Mutational analysis of a nanobody designed against a FAS1-like dehydratase domain

A binder to this FAS1-like dehydratase domain-containing protein from Chloroflexota must cover a largely nonpolar surface of helices and loops while accommodating the charged side chains and exposed backbone around it. Burying nonpolar groups is favorable, but polar groups that lose their water need new partners. All structures and binding outcomes described here are in silico predictions, not measurements.

Target sequence: MNNSLTQDQPGKIYGPYDVSVSKSQSDEYCRIFGISPRRSLPPLIYVAFALTKLINELGIISKDFETIHGGQEVKWHKPVTPGEKITAKCKLKSNIERKKIRFASITVEYISGNDTIGKSTTVIIIKQG

Starting nanobody: QVQLQESGGGLVQPGGSLTLSCAASGYTYIINVMGWFRQAPGKENEGVAAIKIATGSTTYADSVKGRFTISRDNAKDTVYLRMNSLKPEDTAIYYCASIIINEEYDSYSMYWGQGTQVTVSS

In silico complex, binder last:
């Protein structure tokens, strides 16, 4: 995808992305990073998976500029069972450039079946270096 | 607030070696774990290696064990991933990650950088 953030307007939809995590993948991830399991998976795992797929589609990883995660806000409504099919729908909320620094805010809706089970908002900061 | 800067990616032949580095800045004293995950096109995101800051204890994915070594500079907030015996399936964008753990209620914060591309091809 050659679509960069510089051409995108607020309201643009990315995805939906399959962000499902099997029990074995979840267990391995938690083992490697030292994350203590609960009855449900920590929402952070799904947020990280969604953001990674989005960044890859946007093609904003380059030696020509620096990309920084500027923060995240997460609201989760329902617990998630490992192996549950989850998709992430991303929407560009704002996209402002000032003096070669771009601030993009992206909302993500996490969906199981017909239900929205959580939402996140991620700020991506891109500096041309 | 924690910022991470990866470097060291590139193109390498199968069997070759590469070392990635990740410098952390900002409120780095709150970081409990630093590590790496990777994303290859069309494949699922996977954890690669991690090091616990307090103990120096390391953990690796089975797919890289024996080939990759994660280490930390004792005096700096920098971790390294030395990758030996590289294979085409190691081709991916590698992301450095830092994890802050609030153990009381399984609350986690995770920061990661922009990623660095590693390509293994003949």
């Amino acid at each position: 995808m050659n679509n960069s953030l510089t051409q995108d307007q607020p309201g643009k939809i990315y995805g939906p992305y399959d962000v499902s995590v099997s029990k074995s993948q979840s267990d391995e991830y938690c083992r490697i990073f030292g994350i203590s399991p609960r009855r449900s998976l920590p929402p952070l795992i799904y947020v990280a998976f969604a953001l990674t797929k989005l960044i890859n589609e946007l093609g904003i990883i380059s030696k020509d500029f620096e990309t920084i995660h500027g923060g995240q806000e997460v609201k989760w409504h329902k617990p998630v069972t490992p192996g549950e099919k989850i998709t992430a729908k991303c929407k560009l909320k704002s996209n402002i450039e000032r003096k070669k620094i771009r601030f993009a805010s992206i909302t993500v809706e996490y969906i199981s079946g017909n239900d929205t089970i959580g939402k996140s908002t991620t700020v991506i900061i891109i500096k041309q270096g | 607030q924690v910022q991470l800067q990866e470097s060291g990616g590139g193109l390498v032949q199968p069997g070759g070696s590469l070392t990635l580095s990740c410098a952390a800045s900002g409120y780095t004293y709150i970081i409990n774990v630093m590590g790496w995950f990777r994303q290859a096109p069309g494949k699922e995101n996977e954890g690669v290696a991690a090091i616990k800051i307090a103990t120096g204890s390391t953990t690796y994915a089975d797919s890289v064990k024996g080939r990759f070594t994660i280490s930390r500079d004792n005096a700096k907030d920098t971790v390294y991933l030395r990758m030996n015996s590289l294979k085409p399936e190691d081709t991916a964008i590698y992301y450095c990650a830092s994890i802050i753990i609030n153990e009381e209620y399984d609350s986690y914060s995770m920061y990661w950088g922009q990623g660095t591309q590693v390509t293994v091809s003949s």

Numbering is sequential along each chain and follows no antibody scheme. In the starting model, binder Val33, Ala50 and Ile99 gather around target Phe33, binder Trp112 lies against target Ala48, Leu51, His69 and Gln72, and binder Asp106 forms a salt bridge with target Arg38. All mutations are in the nanobody. Each mutant is built on and compared with the template, the best design up to that point.

(1) I99L and M110F alter two CDR3 residues that rest on target Phe33 and Leu44, respectively. The mutant is a better predicted binder and becomes the template. Leu99 now meets target Ile35, while Phe110 reaches target Phe33 and Ile45 as well as Leu44. The broad ring probably covers this nonpolar patch more fully than methionine, although the two mutations cannot be credited separately.

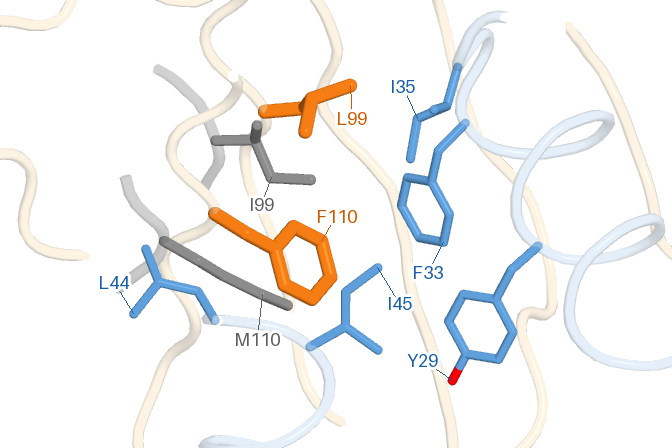
M110F and I99L near target Tyr29, Phe33, Ile35, Leu44 and Ile45, with old side chains in gray, new ones in orange and target residues in blue. Dashes in these pictures mark polar contacts in a single prediction; a bond that most other predictions lack is treated as absent in the text.

(2) S107L replaces a CDR3 serine that has no stable contact with the target. The result is a far poorer predicted binder, and the template is kept. No reliable complex is obtained, so contacts cannot explain the loss; the loop in this form may have trouble accommodating leucine.

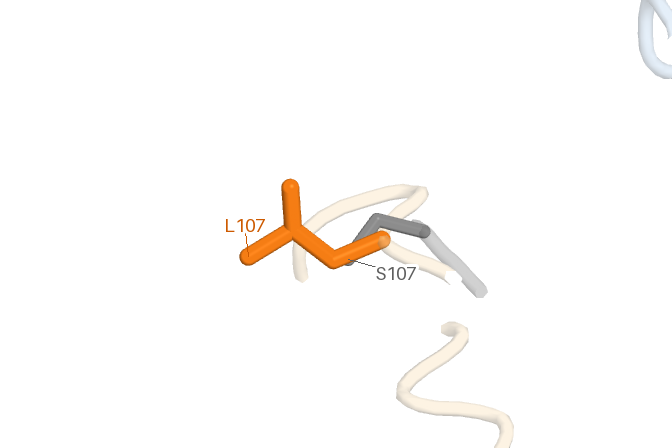
S107L superimposed on the template's pose, with no target residue near enough to draw.

(3) V33I enlarges a CDR1 valine lying against target Phe33, and Y105G removes a CDR3 side chain with no lasting target contact. This pair gives a far poorer predicted binder and is dropped. The model finds no convincing docking. Crowding of target Phe33 is one possibility, and greater loop flexibility another.

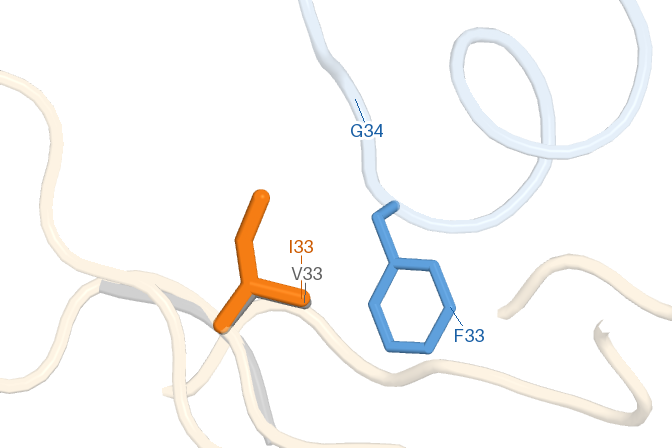
V33I superimposed on the template's pose, beside target Phe33 and Gly34.

(4) E104D, Y105G and S107L change three CDR3 residues, none of which steadily touches the target. Together they make a better predicted binder, which is adopted as the template. Asp104 and Gly105 both form backbone hydrogen bonds with target Ser36, and Leu107 settles against target Ile35, Pro42, Leu44 and Ile45. Binder Tyr108 gives up its contacts with target Ile35 and Ser36, while binder Phe37 gains one with target Phe33. Since S107L alone was harmful, the changes at 104 and 105 plausibly let the loop take a shape that presents leucine to the target.

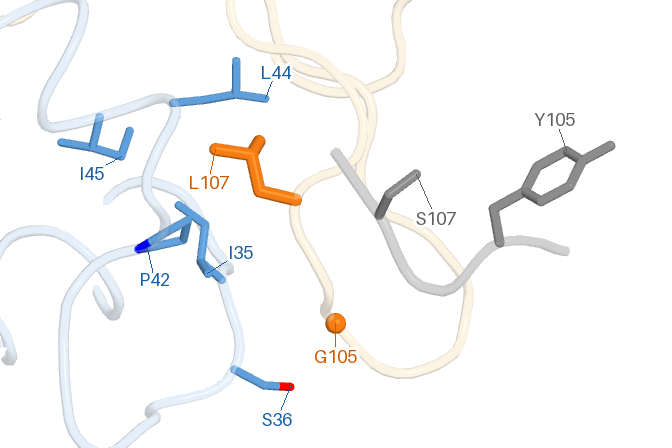
S107L and Y105G near target Ile35, Ser36, Pro42, Leu44 and Ile45, with the old binder superimposed on the new pose.

(5) L99I restores isoleucine where leucine now touches target Phe33 and Ile35, and D106E lengthens the acid paired with target Arg38. The mutant is a poorer predicted binder and is not retained. Glu106 forms salt bridges with both Arg38 and Arg39 of the target, but Ile99 misses target Ile35, and binder Leu107 and Phe110 both lose target Ile45. An added, probably exposed ion pair seems not to repay the looser packing.

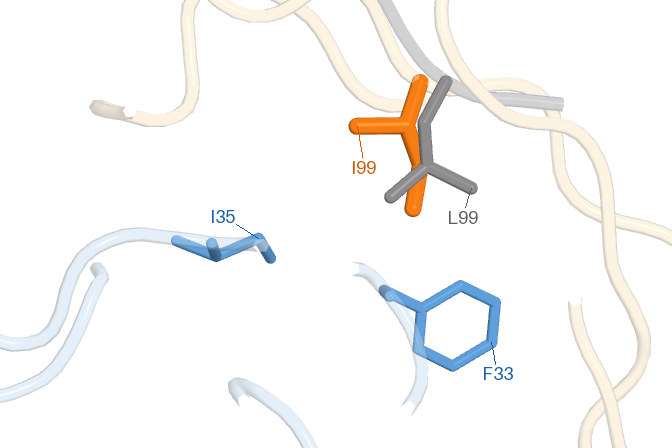
L99I beside target Phe33 and Ile35.

(6) L107A shortens the side chain that spans target Ile35, Pro42, Leu44 and Ile45. This single mutation yields a far poorer predicted binder, so leucine stays. Ala107 reaches only target Ile35. Binder Phe110 also loses target Ile45, and the framework loses a contact with target Phe33 and a hydrogen bond to target Tyr29. In this loop, leucine appears both to fill the nonpolar patch and to steady the surrounding interface.

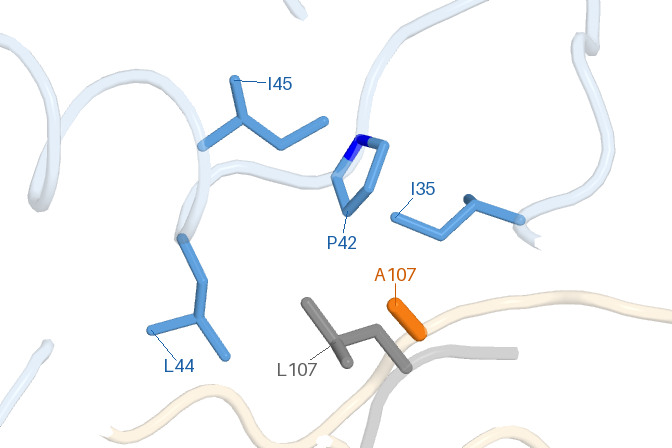
L107A among target Ile35, Pro42, Leu44 and Ile45.

(7) I101L changes the branching of a CDR3 residue resting on target Gly34, and F110V shrinks the ring lying on target Leu44 and Ile45. A far poorer predicted binder results, leaving the template unchanged. Leu101 only grazes target residues 33 to 35, Val110 keeps just Leu44, and binder Leu107 loses target Pro42 and Ile45. Both replacements are nonpolar, which suggests that size and shape matter as well as hydrophobicity.

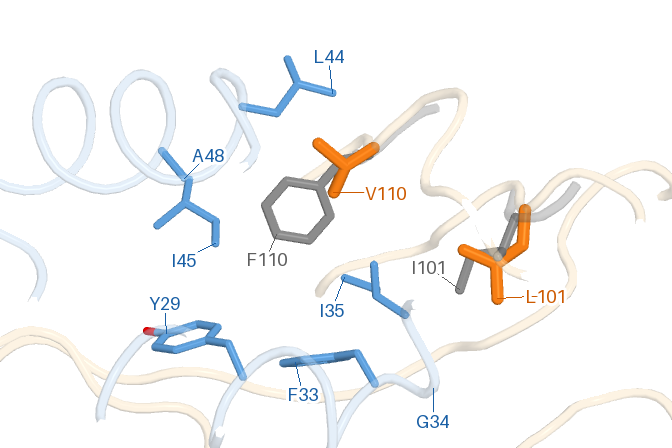
F110V and I101L near target Phe33, Gly34, Ile35, Leu44 and Ile45.

(8) I101A trims the residue on target Gly34, while G105S adds a side chain to the glycine hydrogen-bonded to target Ser36. The mutant, a far poorer predicted binder, is discarded. The nanobody shifts, leaving both new residues only brushing target Arg39 and breaking the salt bridge from binder Asp106 to target Arg38. Either mutation could have loosened the hold of CDR3 on the target loop.

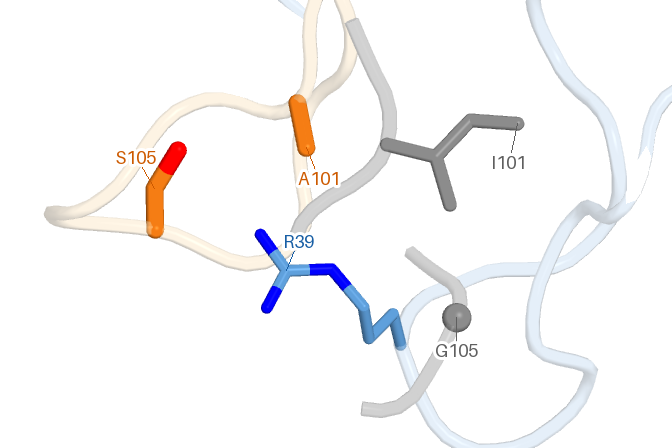
G105S and I101A near target Arg39, with the old binder superimposed on the new pose.

(9) A50K, D106N and L107T alter, respectively, a CDR2 contact with target Ile32 and Phe33, the salt bridge to target Arg38, and the leucine on the patch around target Leu44. The combination is a far poorer predicted binder and is set aside. It has no dependable docked structure. Each mutation is a plausible cause: lysine brings charge to a nonpolar contact, asparagine cannot form an ion pair, and threonine is smaller and more polar than leucine.

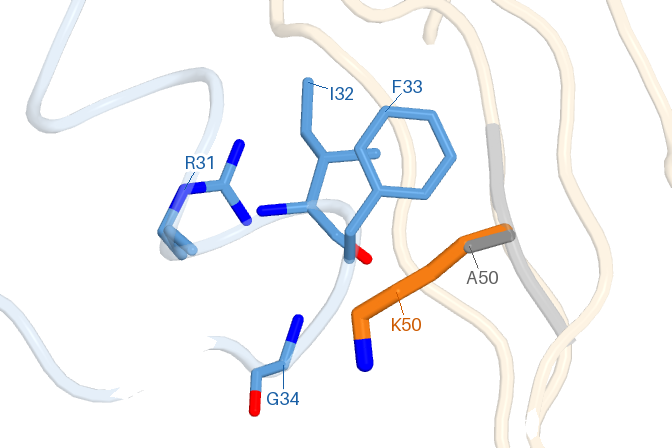
A50K superimposed on the template's pose, near target Arg31, Ile32, Phe33 and Gly34.

(10) I101T, D106M and F110L replace the residues that meet target Gly34, Arg38 and the Leu44–Ile45 pair, respectively. They produce a far poorer predicted binder, and the template stands. Thr101 makes no persistent contact, Met106 merely skims target Arg38, and Leu110 touches target Leu44 without Ile45. Reduced packing and the missing salt bridge may both contribute.

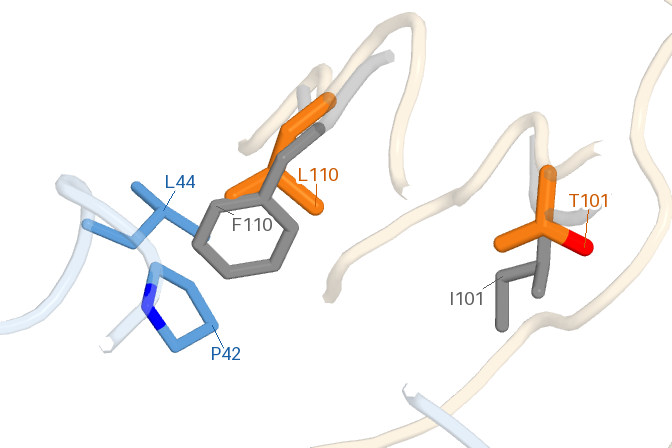
F110L and I101T with target Pro42 and Leu44, the old binder superimposed on the new pose.

(11) G35A adds a methyl group to a CDR1 glycine that lightly touches target Phe33, and L99R puts a charge where leucine meets target Phe33 and Ile35. This mutant is a far poorer predicted binder and goes no further. No binding mode is modelled with confidence. Burying arginine against nonpolar residues is likely to be costly, though alanine may also crowd the site.

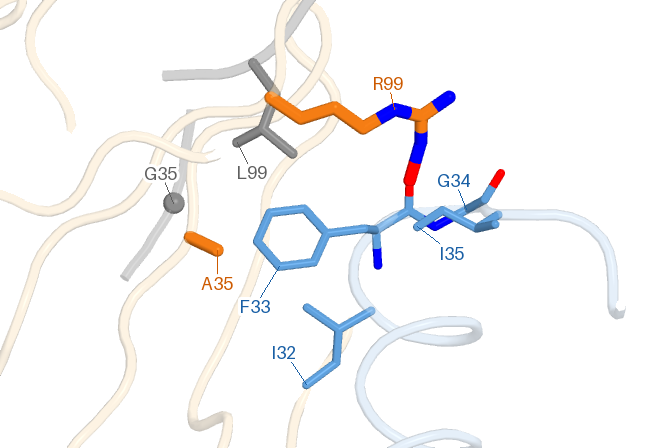
L99R and G35A near target Ile32, Phe33, Gly34 and Ile35.

(12) L99T changes the leucine on target Phe33 and Ile35, Y108L a tyrosine that now only brushes target Leu44, and F110L the ring on target Leu44 and Ile45. The three give a poorer predicted binder and are not carried forward. Thr99 loses target Ile35, Leu110 loses target Ile45, and Leu108 stays peripheral. Small gains elsewhere, such as binder Gln5 against target Glu66, apparently fail to offset the thinner packing.

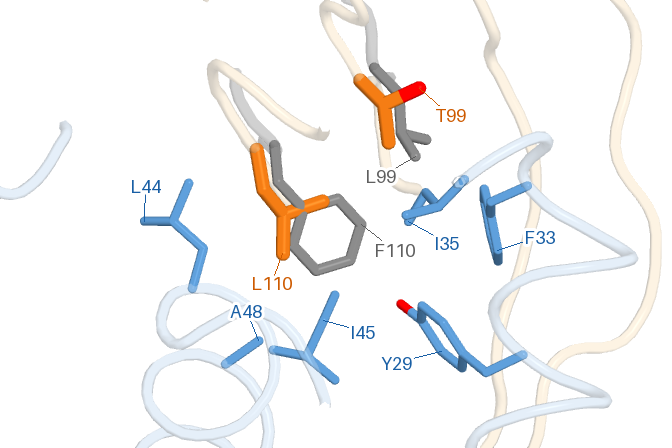
F110L and L99T near target Phe33, Ile35, Leu44 and Ile45.

(13) D104K reverses the charge of a residue with a backbone hydrogen bond to target Ser36, and F110L again replaces the ring on target Leu44 and Ile45. The outcome is a far poorer predicted binder, and the template is retained. Its placement on the target is unresolved. Earlier mutants containing F110L still docked, which casts suspicion on lysine, perhaps through repulsion by target Arg38, but does not isolate it.

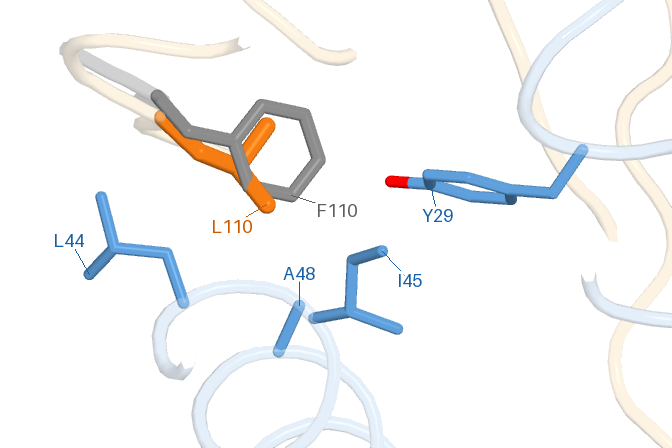
F110L near target Tyr29, Leu44, Ile45 and Ala48.

(14) G105V places a branched side chain on the residue whose backbone pairs with that of target Ser36. This alone makes a far poorer predicted binder, so glycine is kept. No credible complex emerges. Glycine probably permits a backbone conformation or close approach that valine cannot, consistent with the loss of this hydrogen bond in the mutant containing Ser105.

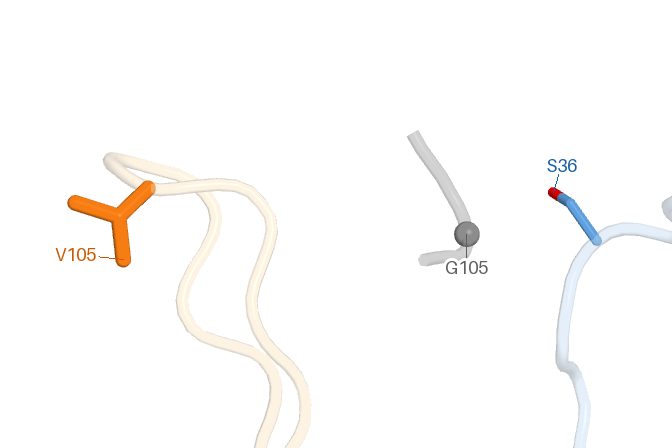
G105V superimposed on the template's pose, beside target Ser36.

(15) Y108E substitutes an acid for the CDR3 tyrosine at the edge of target Leu44. The mutant is a better predicted binder and becomes the template. Glu108 is equally peripheral and forms no salt bridge. Binder Ile101 gains target Ile35, while binder Phe37 loses target Phe33 and binder Trp112 loses target Gln72. These contacts do not clearly explain the gain; a well-solvated side chain may simply suit a position so little engaged with the target.

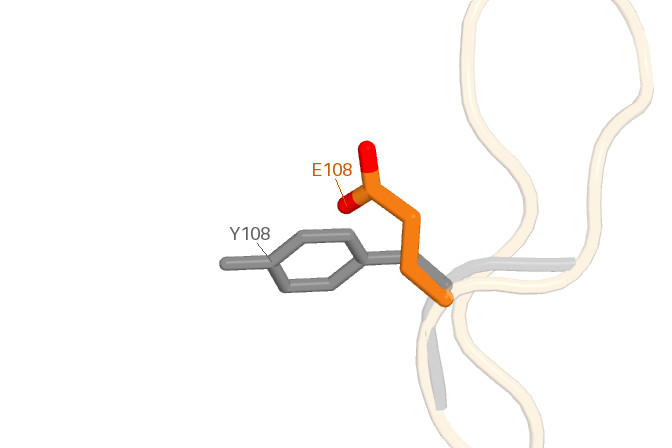
Y108E, with no target residue near enough to draw.

(16) I101R, G105F and L107Y enlarge the residues that meet, respectively, target Gly34 and Ile35, the target Ser36 backbone, and the patch around target Leu44. The mutant is a far poorer predicted binder and is not adopted. The nanobody moves: Arg101 just reaches target Ser36, Phe105 has no stable partner, and Tyr107 lies on target Pro43 instead of the patch. Binder Asp104 also loses its hydrogen bond to target Ser36. The added bulk probably prevents CDR3 from seating as before.

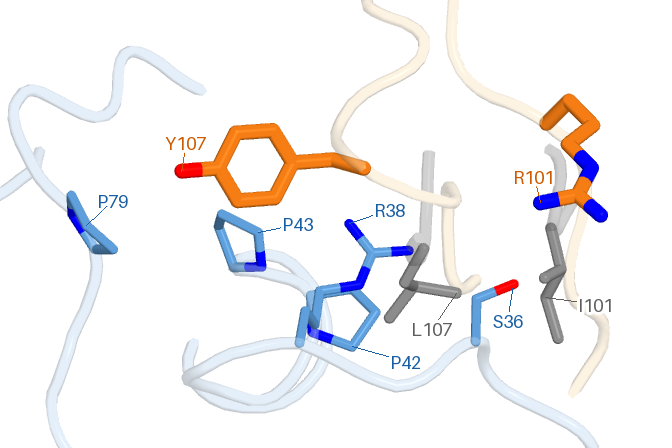
L107Y and I101R near target Ser36, Arg38, Pro42 and Pro43, with the old binder superimposed on the new pose.

The best design overall is mutant 15, which carries I99L, E104D, Y105G, S107L, Y108E and M110F. It is a far better predicted binder than the starting nanobody, and its interface is modelled with confidence.

Final sequence: QVQLQESGGGLVQPGGSLTLSCAASGYTYIINVMGWFRQAPGKENEGVAAIKIATGSTTYADSVKGRFTISRDNAKDTVYLRMNSLKPEDTAIYYCASLIINEDGDLESFYWGQGTQVTVSS

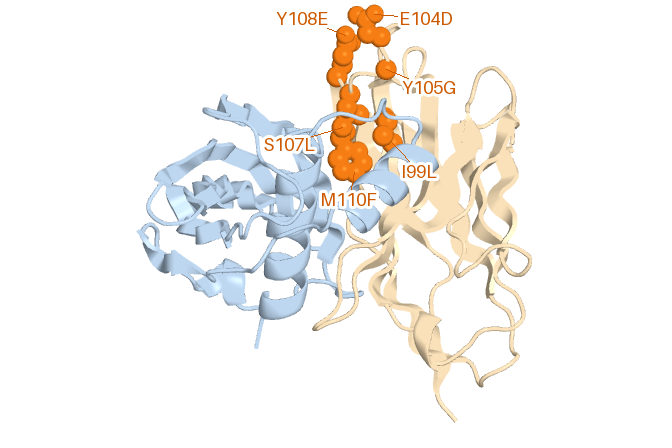
The final complex, with the target in pale blue, the binder in pale orange and side chains that differ from the start as orange spheres.

For this target, the predictions favor a CDR3 that fits nonpolar side chains closely onto Phe33, Ile35, Pro42, Leu44 and Ile45. The clearest case is binder Leu107, which helps in a loop that also has Asp104 and Gly105. Leu99, Ile101 and Phe110 complete the packing, although their replacements were tested only in combinations. Along the target loop, the predictions favor glycine at binder position 105 for backbone pairing with target Ser36, and aspartates at 104 and 106 near target Arg38. Peripheral position 108 does better with glutamate than with tyrosine. Outside CDR3, binder Ala50 and Thr59 cover target Ile32, and binder Trp112 covers target Val47, Ala48, Leu51 and His69. The changes to avoid, on these predictions, are smaller side chains at 107 or 110, added bulk at 105, positive charge at 50, 99, 101 or 104, and extra salt bridges gained at the expense of nonpolar packing.